Designing a minibinder against an EthD domain protein

The binder covers a helical stretch, an adjoining loop and part of a strand on its target, an EthD domain-containing protein from Halomonadaceae. This surface mixes hydrophobic side chains with glutamates.

Target sequence: MIDVVVAYPNSDSLTFDDVYYADKHTPLVNHLLSQHGLLYLRVHRCANEQSPYYLMTHLGFDSLEAYEAAFAQVGNQLIEDIGNFTNIEPHIHVYNVIDQRDNSIH

Starting binder, 81 residues: NNGEEGERRMFARLRLQFIQLLKGAAARLREANADSPETQAILTSIEANLDKAETAVRKGDRKTAKKFFTILPPQMLRLSQ

Computed backbone of the complex, before any changes:
Amino acid sequence: MIDVVVAYPNSDSLTFDDVYYADKHTPLVNHLLSQHGLLYLRVHRCANEQSPYYLMTHLGFDSLEAYEAAFAQVGNQLIEDIGNFTNIEPHIHVYNVIDQRDNSIH
Amino acid sequence: NNGEEGERRMFARLRLQFIQLLKGAAARLREANADSPETQAILTSIEANLDKAETAVRKGDRKTAKKFFTILPPQMLRLSQ
């Protein structure tokens, strides 16, 4: 299992349309990638201190190969949409999920 | 044109990363279809298009890059079926 982390760095010249991102971009990402093996999508904003990143999105896939196959099909459409909400180029890195624990009690 | 320069710089590294991703996918398809001359010929076309897309991105030629990025996903999908 892997997380693809899409991170938008802070800068003095950053513009970021939060409404478009929430109402248009993440629904588009989820719609297109859910057809190609996306397991989860999580959007994070710093809650307590200024991060070096304005916003970070985690995309879960079964494997690096699953991510690569998905982006081969729809990655261009997702990249083309970035200019609609920000002037900043995101940093994208792929991480292995090496441990996961859920402490939820029902 | 300054807007085009800024927009090109904003996306150039991401588009090159995307091209590397497609090259990886093409290499796996080539390995998986080693005994299909027809598939090997199509993969050669795909790899040529990836090279042209890369050249266009490095030159800031967004129209040419977009053309190749539009063509490549259907080519890749056809081979994976």
């Amino acid at each position: 299992m892997i997380d693809v982390v899409v991170a938008y760095p802070n800068s003095d010249s950053l513009t970021f349309d939060d409404v478009y991102y929430a109402d248009k971009h993440t629904p588009l990402v989820n719609h297109l990638l859910s057809q190609h093996g996306l397991l989860y999508l999580r959007v994070h904003r710093c809650a307590n201190e200024q991060s070096p990143y304005y916003l970070m999105t985690h995309l879960g896939f079964d494997s690096l190969e699953a991510y690569e196959a998905a982006f081969a099909q729809v990655g261009n459409q997702l990249i083309e949409d970035i200019g609609n909400f920000t002037n900043i180029e995101p940093h994208i890195h792929v991480y292995n999920v090496i441990d996961q624990r859920d402490n939820s009690i029902h | 044109n300054n807007g085009e320069e800024g927009e090109r710089r904003m996306f150039a590294r991401l588009r090159l990363q995307f091209i590397q991703l497609l090259k990886g996918a093409a290499a796996r398809l080539r390995e998986a279809n080693a005994d299909s001359p027809e598939t090997q010929a199509i993969l050669t076309s795909i790899e040529a298009n990836l090279d042209k897309a890369e050249t266009a991105v490095r030159k800031g030629d967004r129209k040419t890059a977009k053309k190749f990025f539009t063509i490549l996903p259907p080519q890749m999908l056809r081979l994976s079926q």

All structures and outcomes here are computed rather than measured, with each design judged at its predicted interface. Every trial makes its changes in the current lead, initially the starting binder.

What happens with L14W and F18K in the binder's first helix? Leu14 touches target Ile79, Glu89, Pro90 and Ile92, while Phe18 lies against target Phe71, Gly75, Asn76 and Ile79.

Prediction: The pair scores far below the start. The binder can no longer be placed reliably, so its contacts are unknown. A charge on a hydrophobic patch and crowding by tryptophan are both plausible causes.

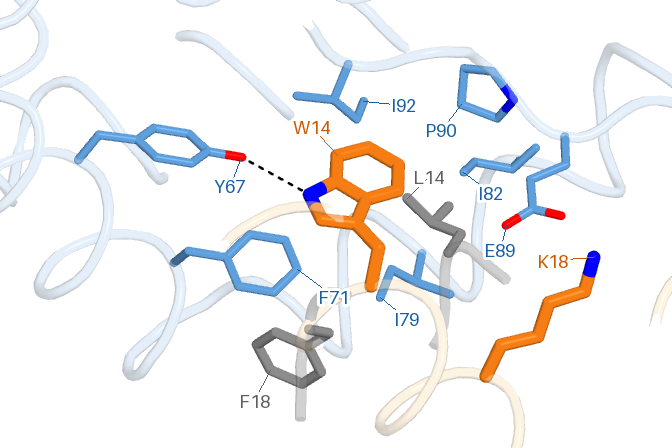
L14W and F18K near target Phe71, Ile79 and Pro90, with old side chains gray, new ones orange and target residues blue. In every panel, a dashed line is a polar contact in that particular model; the text counts only contacts that most of the models share.

How do F69Y and M76E fare in the third helix? Phe69 rests on target Asn76, and Met76 grazes target Gln73.

Prediction: Both are predicted to be tolerated, and the current lead stays. Tyr69 keeps the contact, Glu76 finds no lasting partner, and binder Pro73 leaves target Gln73, apparently at little cost.

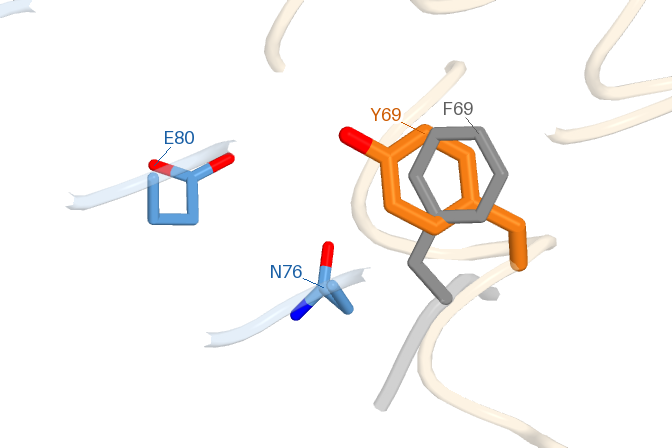
F69Y beside target Asn76 and Glu80.

What about A12Y with F69Q? Ala12 makes a backbone hydrogen bond to target Glu89, and Phe69 meets target Asn76.

Prediction: Computed binding is about the same, and neither change is kept. Both contacts persist, the first presumably because it needs no particular side chain.

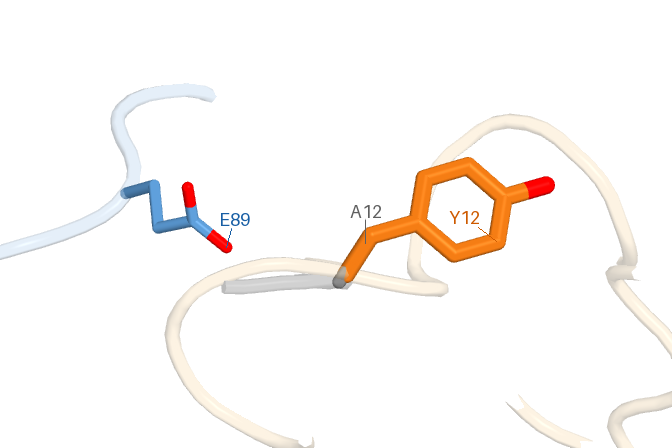
A12Y beside target Glu89.

What follows from F18Y and M76F? Phe18 covers the patch around target Phe71 and Ile79, while Met76 only brushes target Gln73.

Prediction: This design scores far above the start and becomes the current lead. Tyr18 retains the packing and adds a hydrogen bond to the backbone of target Phe71, while Phe76 settles on target Ala72. Target Glu89 trades bonds to the binder's backbone for a salt bridge with binder Arg13. Either new ring could account for the gain.

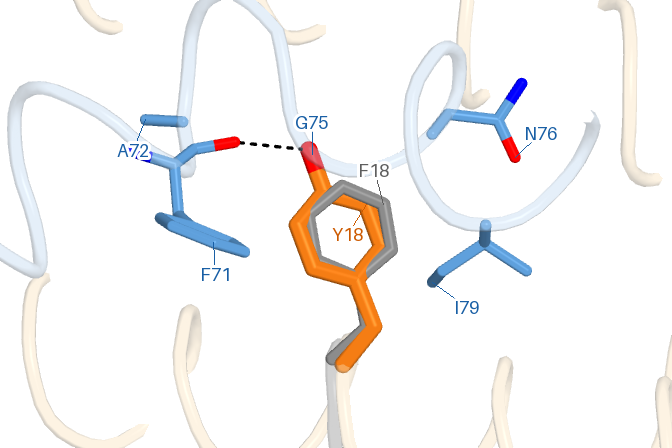
F18Y among target Phe71, Gly75, Asn76 and Ile79.

Where do F11I and L22Y take the design? Phe11 touches target Ile79 and Gly83, and Leu22 touches target Ala72.

Prediction: Modelled binding is much weaker. Ile11 keeps only the Ile79 contact, and Tyr22 adds a hydrogen bond to the Ala72 backbone. Lost packing or tyrosine's bulk may outweigh that bond.

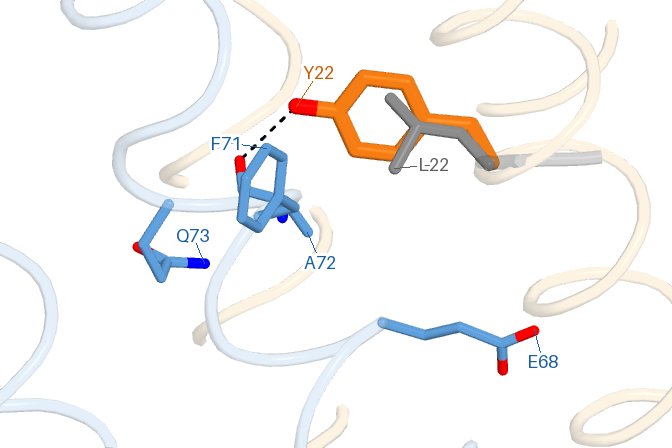
L22Y near target Glu68, Phe71 and Ala72.

What do F69Q and L77T do together? Phe69 sits on target Asn76, and Leu77 skims target Gln73.

Prediction: They score below the current lead. Thr77 hydrogen-bonds to target Gln73, but Gln69 hardly reaches Asn76. F69Q was tolerated earlier when it kept that contact, so its effect may depend on its neighbours.

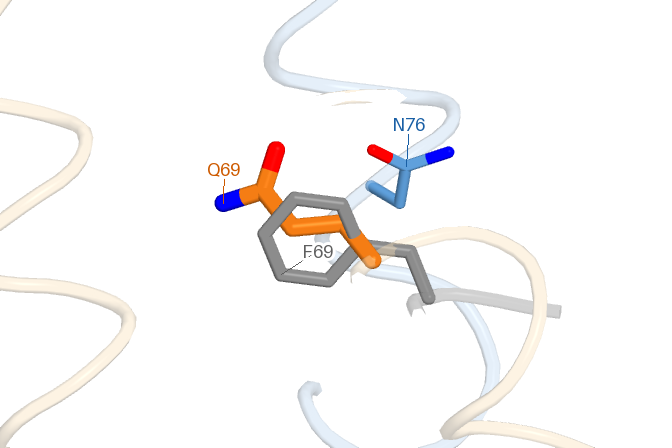
F69Q beside target Asn76.

How about R15G and L77K? Arg15 forms a salt bridge with target Glu80, while Leu77 lightly meets target Gln73.

Prediction: The pair is predicted to be damaging. Gly15 has no steady partner, and Lys77 remains peripheral. Losing the bridge probably matters, and glycine may also loosen the helix.

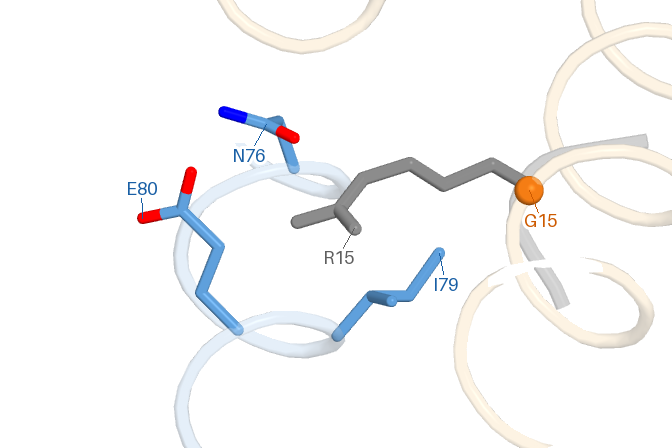
R15G near target Asn76, Ile79 and Glu80.

What comes of G24L and F76N? Gly24 just reaches target Glu68, and Phe76 leans on target Ala72.

Prediction: The variant scores far below the current lead. Leu24 gains little contact, the new asparagine disengages, and the binder shifts. This suggests that the ring at binder position 76 is useful, though leucine's bulk could also contribute.

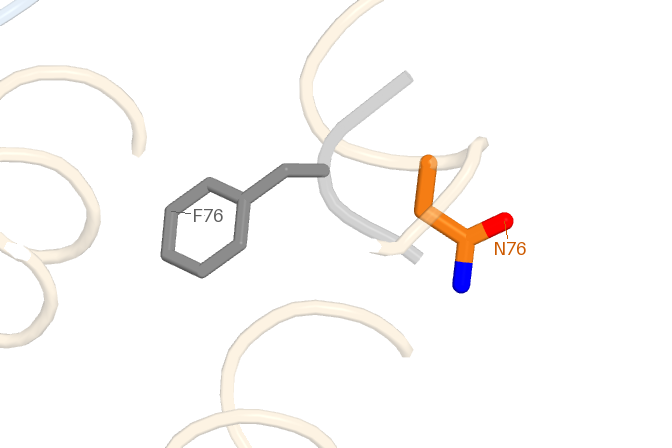
F76N, with the old binder laid onto the new pose and no target residue close enough to draw.

What is the effect of T64L and L79V, in the third helix? Neither original residue consistently touches the target.

Prediction: The design scores about level with the current lead, which stays. The replacements also make no steady contact, likely explaining why so little changes.

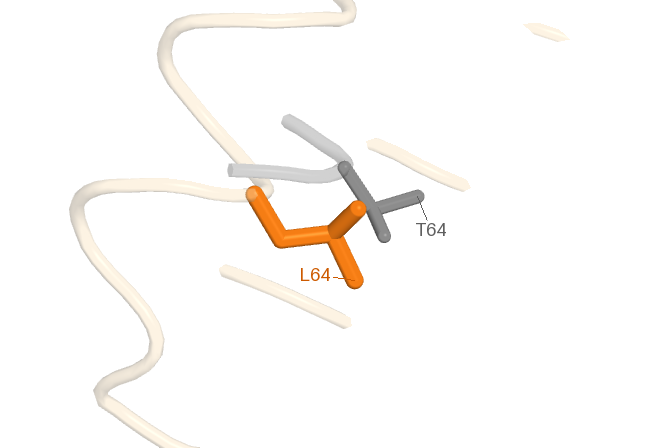
T64L, with no target residue close enough to draw.

How does the interface respond to L21K and R28H? Leu21 nestles against target Tyr67, Glu68 and Phe71. Arg28 touches target Leu64 and Glu65 and forms a salt bridge with Glu68.

Prediction: The changes are predicted to be severely damaging. Lys21 now touches target Phe71 and Ile92, His28 offers a hydrogen bond in place of the bridge, and binder Tyr18 loses its hydrogen bond. Both hydrophobic fit and charge pairing probably suffer.

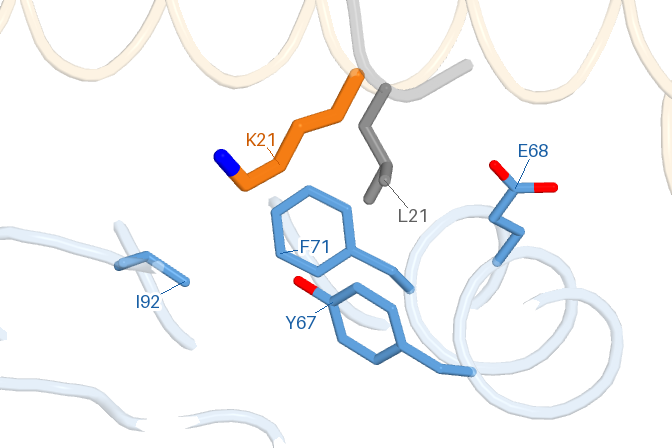
L21K among target Tyr67, Glu68, Phe71 and Ile92.

What if two leucines become aromatic, through L14F and L21F? Leu14 contacts target Glu89 and Pro90, and Leu21 contacts target Tyr67, Glu68 and Phe71.

Prediction: Expected binding is weaker. Phe21 keeps the same partners, and Phe14 adds target Ile79, Ile82 and Ile88. However, binder Met10 and Phe11 lose contacts, so a larger ring may simply displace its neighbours.

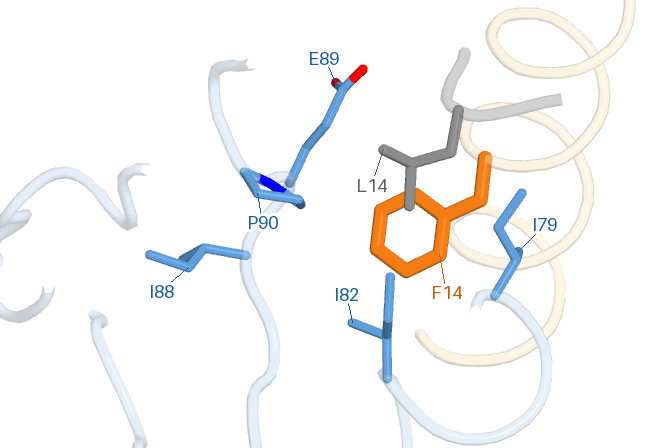
L14F among target Ile79, Ile82, Ile88, Glu89 and Pro90.

Where do L21I and R28D rank? Leu21 adjoins target Tyr67, Glu68 and Phe71, and Arg28 pairs with that same glutamate.

Prediction: They score below the current lead. Ile21 preserves its contacts, but Asp28 brings a negative charge close to target Glu65 and Glu68. Repulsion is the likelier cause.

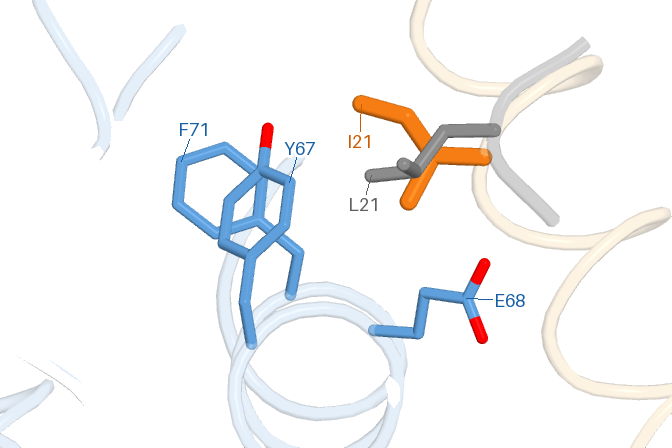
L21I beside target Tyr67, Glu68 and Phe71.

What results from F11H and Y18E? Phe11 meets target Ile79 and Gly83, while Tyr18 spans target Phe71 to Ile79 and hydrogen-bonds to the Phe71 backbone.

Prediction: Computed binding is far weaker. His11 exchanges its packing for a hydrogen bond to the backbone of target Gly83. Glu18 loses tyrosine's bond and touches only target Phe71 and Ile79, which are probably poor company for a charge.

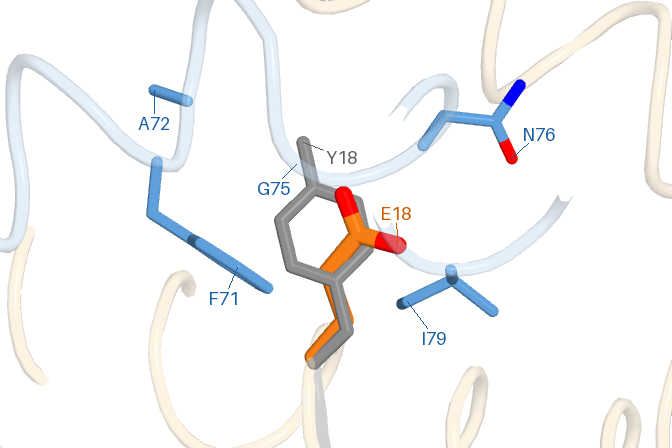
Y18E among target Phe71, Gly75, Asn76 and Ile79.

How do R15A and F69Y combine? Arg15 bridges to target Glu80, and Phe69 lies on target Asn76.

Prediction: Together they score far below the current lead. Tyr69 holds its contact, but Ala15 makes none, and binder Phe11 leaves target Ile79. Since F69Y was tolerated earlier, suspicion falls on the missing arginine.

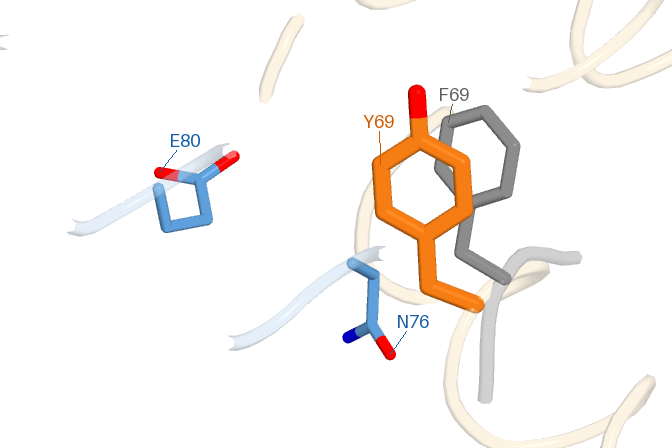
F69Y near target Asn76 and Glu80.

And R15A with F69V, which alters the same partners of target Glu80 and Asn76?

Prediction: This pair is predicted to be damaging, though less so. Val69 still reaches target Asn76, and Ala15 again makes no contact. Binder Lys66 now bridges to target Glu80, perhaps partly standing in for the arginine.

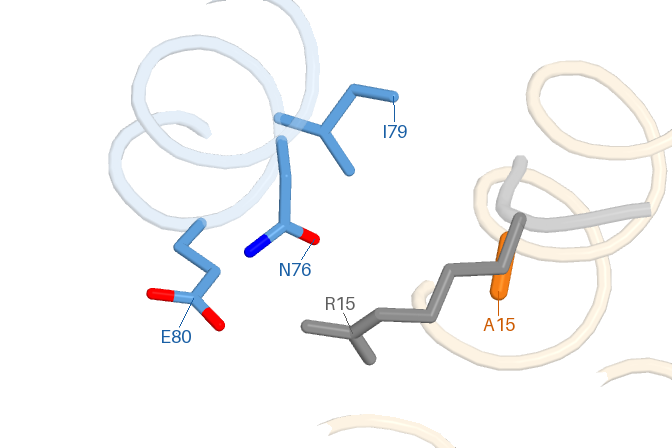
R15A near target Asn76, Ile79 and Glu80.

What do E7K and F11I bring? Glu7 grazes target Gly83, and Phe11 touches target Ile79 and Gly83.

Prediction: The pair is predicted to be advantageous and joins the current lead. Lys7 hydrogen-bonds to the backbone of target Gly83 and lies against Gly83 and Asn87. Ile11 keeps target Ile79, and binder Met10 gains target Ile82. F11I fared badly alongside L22Y, so lysine may help by covering the site that the ring vacates.

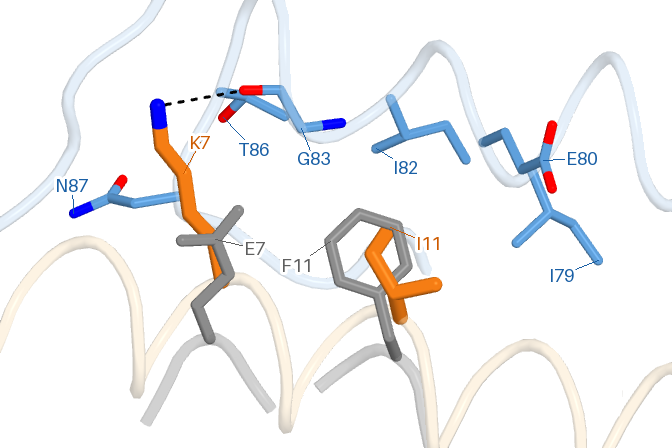
E7K and F11I near target Ile79, Ile82, Gly83 and Asn87.

The best design overall carries E7K, F11I, F18Y and M76F. It scores far above the start and has a confidently predicted interface.

Final binder: NNGEEGKRRMIARLRLQYIQLLKGAAARLREANADSPETQAILTSIEANLDKAETAVRKGDRKTAKKFFTILPPQFLRLSQ

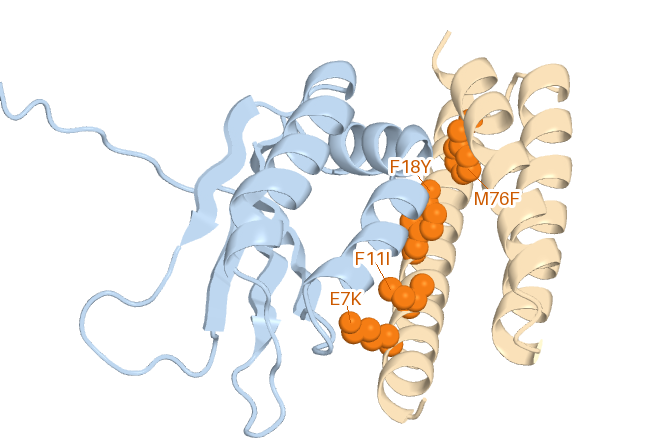
The final complex, with the target pale blue, the binder pale orange and side chains that differ from the start as orange spheres.

Against this target, the predictions favor a first helix with a hydrophobic face flanked by positive charges. On the binder, that means tyrosine at 18 for packing and a backbone hydrogen bond, leucine-sized side chains at 14, 21 and 22, and lysine at 7 paired with isoleucine at 11. Arginines at 13, 15 and 28 match target Glu89, Glu80 and Glu68. In the binder's third helix, phenylalanines at 69 and 76 are favored, while positions 64 and 79 appear permissive.

Because the changes come in pairs, these individual roles remain inferences. The predictions argue against charges at binder positions 18 and 21, larger rings at 14 and 22, removing the arginine at 15, and placing an acid at 28 opposite the target's glutamates.